The target is a bacterial short-chain dehydrogenase/reductase (SDR).

Target sequence: MFDANVLGTQLVMKHTLPVMSKQGSGSLINISSQAGLVGIPRGSVYAASKHAVNGLTRSAALEVAAKGVRVNAIAPGPVETDMFDRFVGRDAVAKAEFLSRMPTGRIATTGEIAATALFLASDSARSIVGQIITVDGGYSVG

Starting minibinder sequence: SHIHFLFLITEDIIQIIAVKDPEVLPPDLVKESEEIQADPQKFSNPPVKGAIKIIMIIMEELKKQ

Folding the sequences together gives this model.
Amino acid sequence: MFDANVLGTQLVMKHTLPVMSKQGSGSLINISSQAGLVGIPRGSVYAASKHAVNGLTRSAALEVAAKGVRVNAIAPGPVETDMFDRFVGRDAVAKAEFLSRMPTGRIATTGEIAATALFLASDSARSIVGQIITVDGGYSVG
Amino acid sequence: SHIHFLFLITEDIIQIIAVKDPEVLPPDLVKESEEIQADPQKFSNPPVKGAIKIIMIIMEELKKQ
Repeated sequence: MFDANVLGTQLVMKHTLPVMSKQGSGSLINISSQAGLVGIPRGSVYAASKHAVNGLTRSAALEVAAKGVRVNAIAPGPVETDMFDRFVGRDAVAKAEFLSRMPTGRIATTGEIAATALFLASDSARSIVGQIITVDGGYSVG
Repeated sequence: SHIHFLFLITEDIIQIIAVKDPEVLPPDLVKESEEIQADPQKFSNPPVKGAIKIIMIIMEELKKQ
């Protein structure tokens, strides 16, 4: 888990960002996790790997910004997938209690993550550099 | 002008690369991304299932442009 997430991410960046910088344009977006900004009980290695990816994002962004290349990350909270159901189970009471921790009262969708990525890739985000953009219904700001 | 997207997956990290000219990128990475885009369902094993859904939504949205 840690080696694949961190080393794999770094290697892609190592082999793409220099050539994008030479071309003078481009956007690279890492989909990490809100676990890269906060601690997760019983998930320390997972959280550590996501913190490292967010760190790689910030450092690389500073290195290439003057070359017209942007590097950012999206930090999703739980997303509506089979993995969310596995995390909270299919118990309606447990699900309701978990959702109450989200200021929005709901978890993000894969469509919302996709829309954020498309925005970050566009020229409309040209001043967004080295940011870890949470899409977690406000969980990590509380 | 036209923006190309590459999608790469490393365990549970998705990397999305938007470039004007994908020919400047390493050929092996371009090929890996093309394989994911050509048949995303082949890559929807449990740890990457959410990643594939995100990629498919982005690809569908790009077709509208």

Nothing here was measured at the bench; every structure and every outcome is a computed prediction.

## Round 1: I14E and Q15K

With I14E and Q15K, the binder was predicted to hold the target far less firmly, so the starting design remained the reference, the best design so far.

Both positions lay in the binder's second strand. I14 had paired its backbone with the target's I31 and packed against it, while Q15 had touched the target's T9 and V12 and hydrogen-bonded to N30 and the T9 backbone. The variant could not be placed on the target with confidence. Burying two charges among mostly uncharged neighbors was probably costly, though neither edit was tested alone.

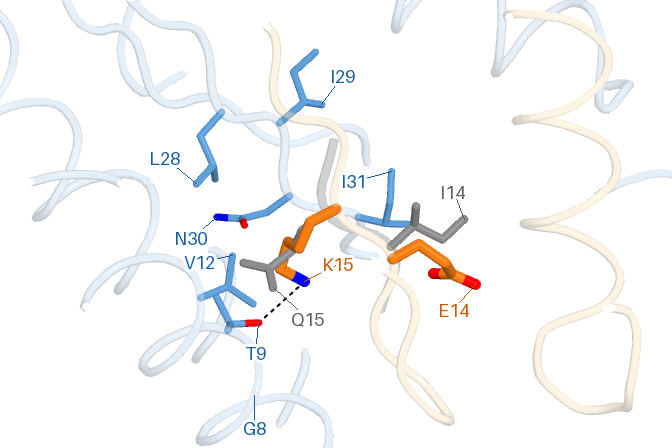
I14E and Q15K near target residues including T9, V12, N30 and I31, with old side chains in gray, new ones in orange and the target's residues in blue. Throughout, dashed lines are the polar contacts of just the one model drawn; the text counts only contacts that most of the models share.

## Round 2: E11G

In terms of predicted binding, E11G was an improvement, and the variant became the reference.

E11, in the loop leading into the second strand, had rested against the target's M1 and A4. Glycine only grazed A4 and N5, and the binder's D12 lost a backbone hydrogen bond to the target's K50. These thinner contacts did not explain the gain. Glycine can adopt backbone angles that strain other residues, so it may have eased the turn.

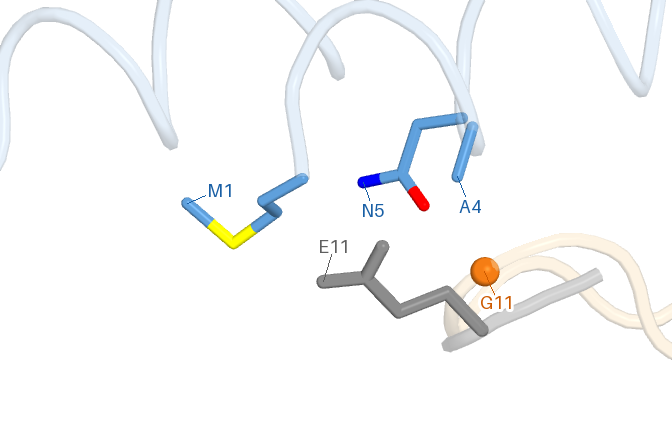
E11G beside the target's M1, A4 and N5.

## Round 3: F5V

The computed verdict on F5V was that it made little difference, and the reference stayed as it was.

From the first strand, F5 had reached L118 and A121 on a target helix. The smaller valine made no lasting contact with the target, while the binder's I16 picked up packing against the target's I29. The aromatic ring appeared dispensable, despite sitting at the interface.

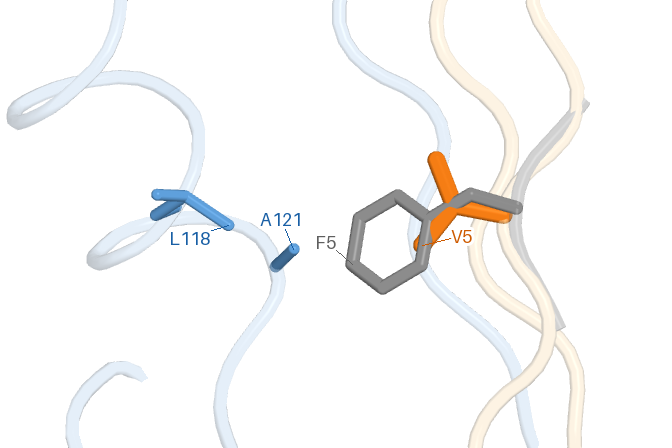
F5V with the target's L118 and A121.

## Round 4: L25G

The L25G variant underperformed the reference by a wide margin in the prediction and was set aside.

L25, in the loop after the second strand, had leaned on the target's T16. Glycine merely brushed the target's H15, T16 and V19, and a new contact between binder D21 and target Q23 did not make up the difference. The leucine probably anchored this loop to the target helix, and glycine would both remove that nonpolar surface and loosen the chain.

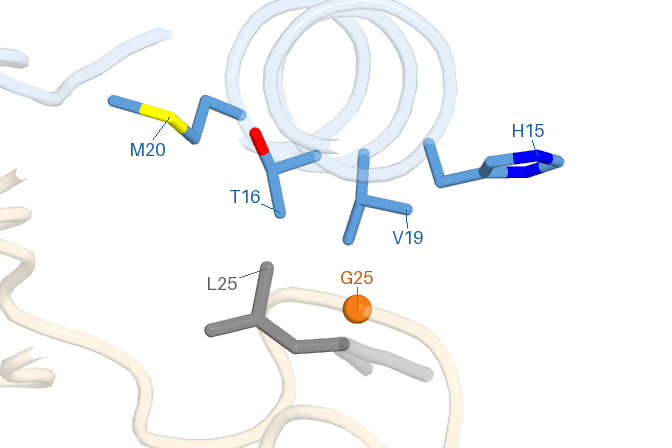
L25G alongside the target's H15, T16, V19 and M20.

## Round 5: K53S

When the binder took on K53S, its modelled engagement with the target was preserved. The edit was not carried forward.

K53, on the binder's second helix, had lain against the target's T110. Serine kept that contact and added a hydrogen bond to the same threonine. A new hydrogen bond often brings little, since both partners give up bonds to water to form it, and that may have happened here.

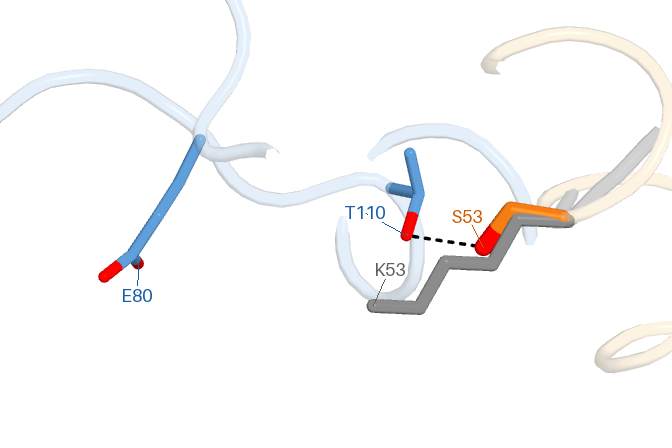
K53S near the target's E80 and T110.

## Round 6: I54K and L62V

With I54K and L62V, the binder was expected to hold the target less firmly, and neither edit was kept.

I54, in the second helix, had nestled among the target's T110, I113 and A114, whereas lysine reached only T110. V62 still touched the target's L118, as leucine had. The helix also seemed to settle differently: binder residues I55, I58 and M59 gained contacts, while K53 and I57 left the target's T110 and K49 lost its salt bridge to the target's D82. A charge in a largely nonpolar patch was a plausible cause, but the two edits were not separated.

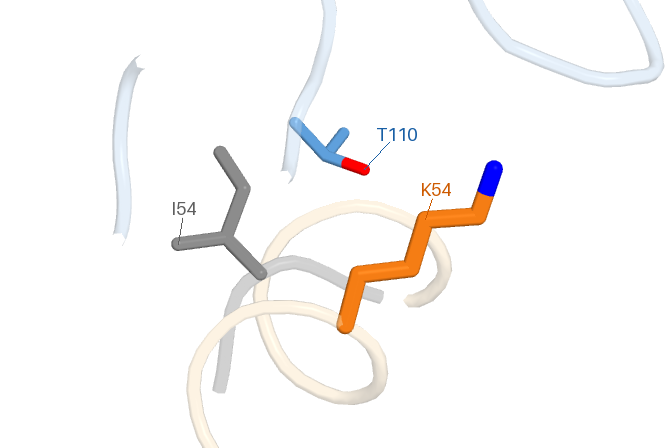
I54K beside the target's T110, with the old binder overlaid on the new pose.

## Round 7: L62F

For predicted binding, L62F was a step backward, so the reference kept its leucine.

Near the end of the second helix, L62 had packed against the target's L118. Phenylalanine found no stable contact there. Both side chains are hydrophobic, so the difference was probably one of shape, with the flat, rigid ring unable to settle where the branched leucine had.

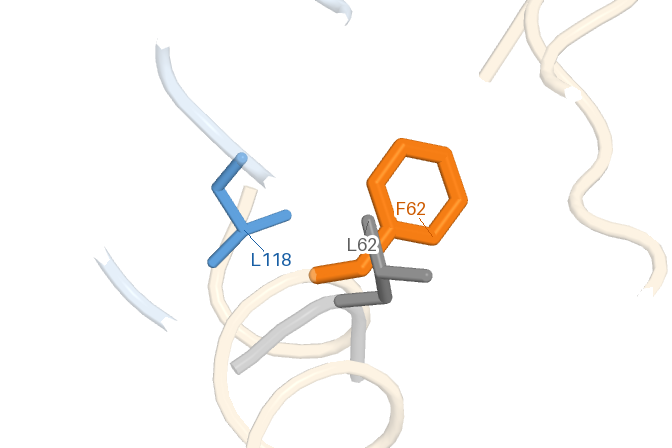
L62F and the target's L118.

## Round 8: I17D

The prediction judged I17D strongly detrimental, and the edit was dropped.

From the second strand, I17 had fitted against the target's T16, M20 and L28. Aspartate still met M20 and L28 but lost T16. Nearby, the binder's L8 and Q15 stopped packing against the target's V12 and T9, respectively. Methionine and leucine side chains offer a carboxylate nothing to replace the water it sheds, which likely accounted for much of the loss.

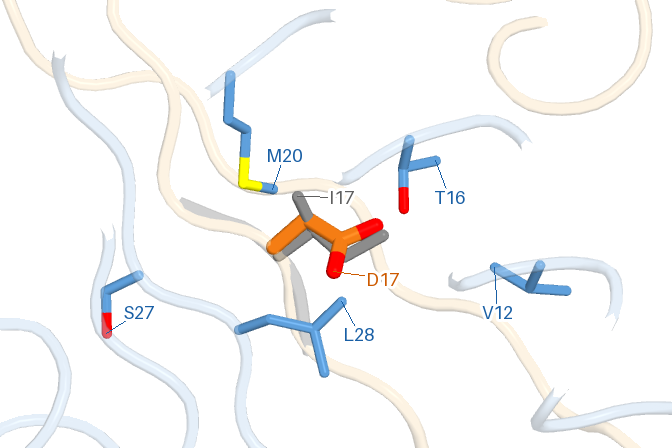
I17D among the target's V12, T16, M20, S27 and L28.

## Round 9: T10R and K49E

Carrying T10R and K49E, the binder was predicted to outperform the reference and took its place, with E11G still included.

In the first strand, T10 had touched the target's G8 and hydrogen-bonded to T9. Arginine gave up that bond but stretched across both G8 and V12. In the second helix, K49 had formed a salt bridge with the target's D82. Glutamate instead packed against T81 and D82 and hydrogen-bonded to the backbone of D82 and M83, despite the like charge on D82.

Either the longer reach of arginine or the new backbone bonds could have helped, and this round alone could not tell them apart.

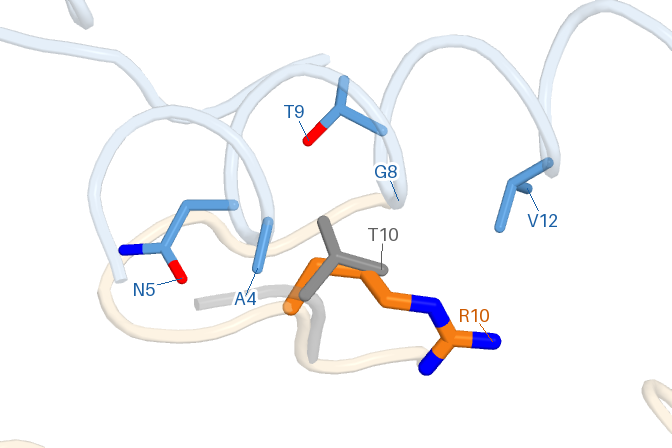
T10R with the target's A4, N5, G8, T9 and V12.

## Round 10: V24E and K53E

Taking on V24E and K53E left the binder's predicted engagement about where it was, and the reference did not change.

In the loop after the second strand, E24 hydrogen-bonded to the target's Q23, which valine had simply rested against. E53 kept its contact with the target's T110 and added a hydrogen bond, much as serine had. Meanwhile, the binder's E49 lost its bonds to the target backbone at D82 and M83. These polar gains and losses may have cancelled, or each may have mattered little.

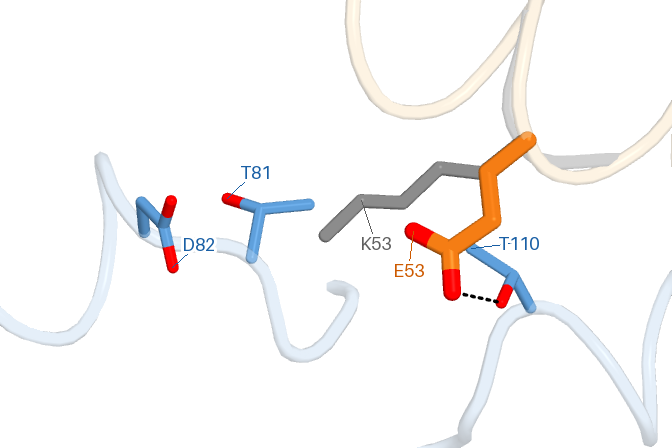
K53E near the target's T81, D82 and T110.

## Round 11: V24E and E61D

With V24E and E61D, the modelled binder held the target about as firmly as the reference did, and the pair was not retained.

This time E24 only skimmed the target's V19, in place of valine's contact with Q23, so the previous round's hydrogen bond did not recur. On the second helix, the shorter D61 still reached the target's L118. Neither position seemed to depend on its exact side chain.

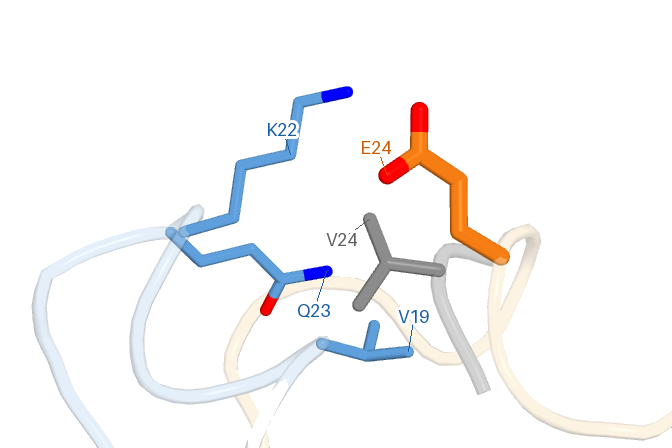
V24E beside the target's V19, K22 and Q23.

## Round 12: I14V

In terms of computed binding, I14V was neither a gain nor a loss, and the reference stood.

Like isoleucine, valine paired its backbone with the target's I31 and packed against that residue. Both are nonpolar, branched at the beta carbon and well suited to strands, which may be why losing one carbon had so little effect.

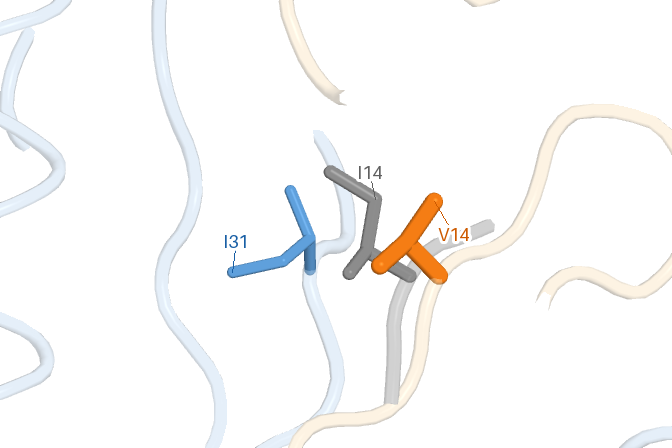
I14V against the target's I31.

## Round 13: I14L

The predicted verdict on I14L was beneficial, and the edit joined E11G, T10R and K49E in a new reference.

Leucine retained both the backbone pairing and the packing with the target's I31. Next door, the binder's I13 regained contact with the target's K50, and the backbone of binder D12 switched its hydrogen bond from the target's K50 to N5. The contacts at position 14 did not themselves explain the gain. Leucine branches one carbon farther out than isoleucine or valine, which perhaps let the strand sit more comfortably.

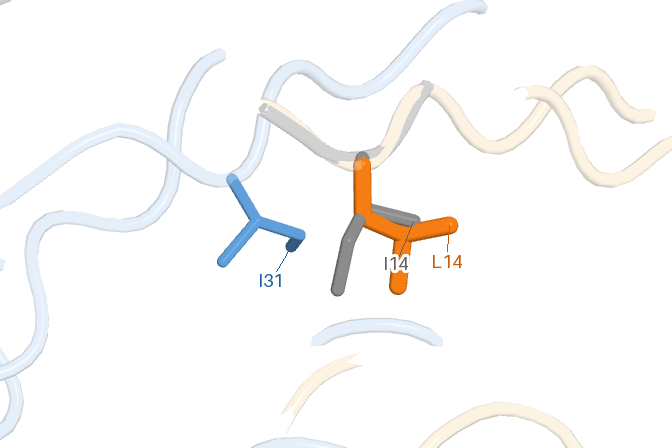
I14L against the target's I31.

## Round 14: E49K

The E49K variant performed like the reference in the prediction, so E49 stayed.

Restoring lysine traded glutamate's packing and backbone hydrogen bonds along the target's T81, D82 and M83 for the original salt bridge to D82. That target loop apparently accepted either arrangement. Since this undid half of round 9 at no clear cost, T10R was the likelier source of that gain, although the binder had acquired L14 in between.

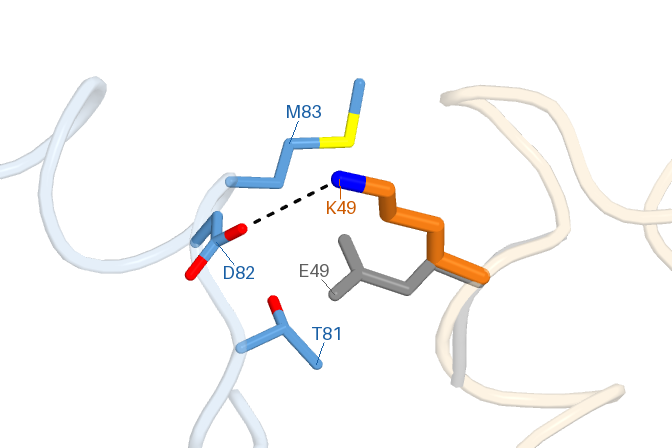
E49K with the target's T81, D82 and M83.

## Round 15: D12E

Once the binder took on D12E, its engagement with the target was expected to hold steady. The reference kept aspartate.

In the loop before the second strand, D12 had made a salt bridge to the target's K50 and hydrogen-bonded to N5 through both side chain and backbone. Glutamate lost the side-chain interactions, but its backbone bonded to both N5 and K50. The salt bridge therefore looked replaceable, at least while the backbone stayed engaged.

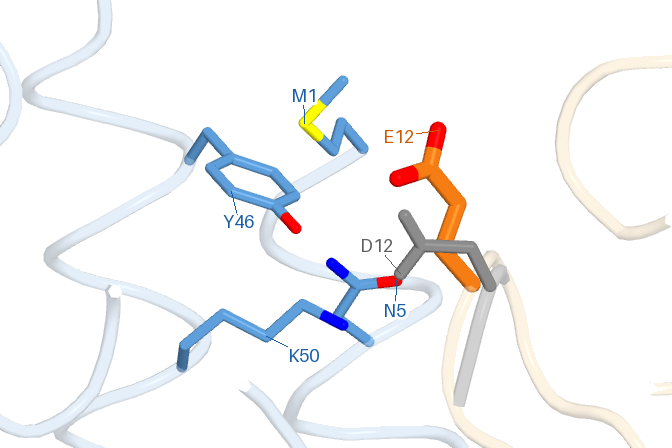
D12E among the target's M1, N5, Y46 and K50.

## Round 16: V24F

With V24F, the binder was predicted to grip the target about as firmly as before, and the edit was left out.

V24 had packed against the target's V19 and Q23. Phenylalanine made only glancing contact with V19, which the binder's L25 now also reached. Together with the glutamate variants, this suggested that position 24 contributed little.

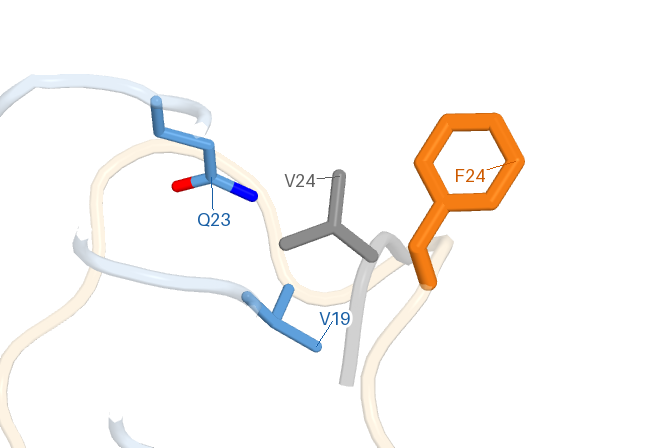
V24F near the target's V19 and Q23.

## What this target wants from a binder

The best design overall came from round 13. It carried T10R, E11G, I14L and K49E, ranked far above the start in predicted binding, and had a confidently modelled interface.

Final sequence: SHIHFLFLIRGDILQIIAVKDPEVLPPDLVKESEEIQADPQKFSNPPVEGAIKIIMIIMEELKKQ

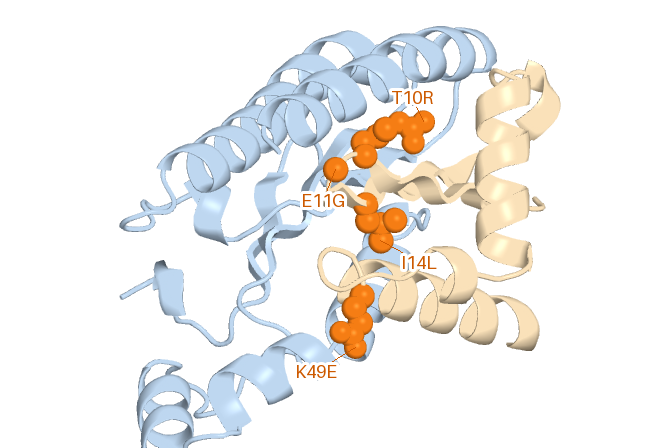
The final complex, with the target in pale blue, the binder in pale orange and the side chains that differ from the start as orange spheres.

The predictions favored a binder strand that paired its backbone, through positions 14, 16 and 18, with the target's I31, I29 and S27. Leucine was the best residue tried at 14, uncharged Q15 supplied hydrogen bonds, and hydrophobic I17 suited the target's M20 and L28. On either side of that strand, the models preferred glycine in the turn at 11, probably arginine at 10, and leucine at 25 against the target's T16. The binder's second helix presented a nonpolar face, made of I54, I57, I58 and L62, to the target helix from T110 to L118.

The changes to avoid, according to the predictions, were aspartate at 17, glycine at 25, phenylalanine at 62, charges at 14 and 15 together, and lysine at 54 combined with valine at 62. Binder positions 5, 12, 24, 49, 53 and 61 tolerated the substitutions tried. Overall, the predictions favored keeping the strand paired and its hydrophobic anchors well fitted over adding hydrogen bonds or salt bridges around them.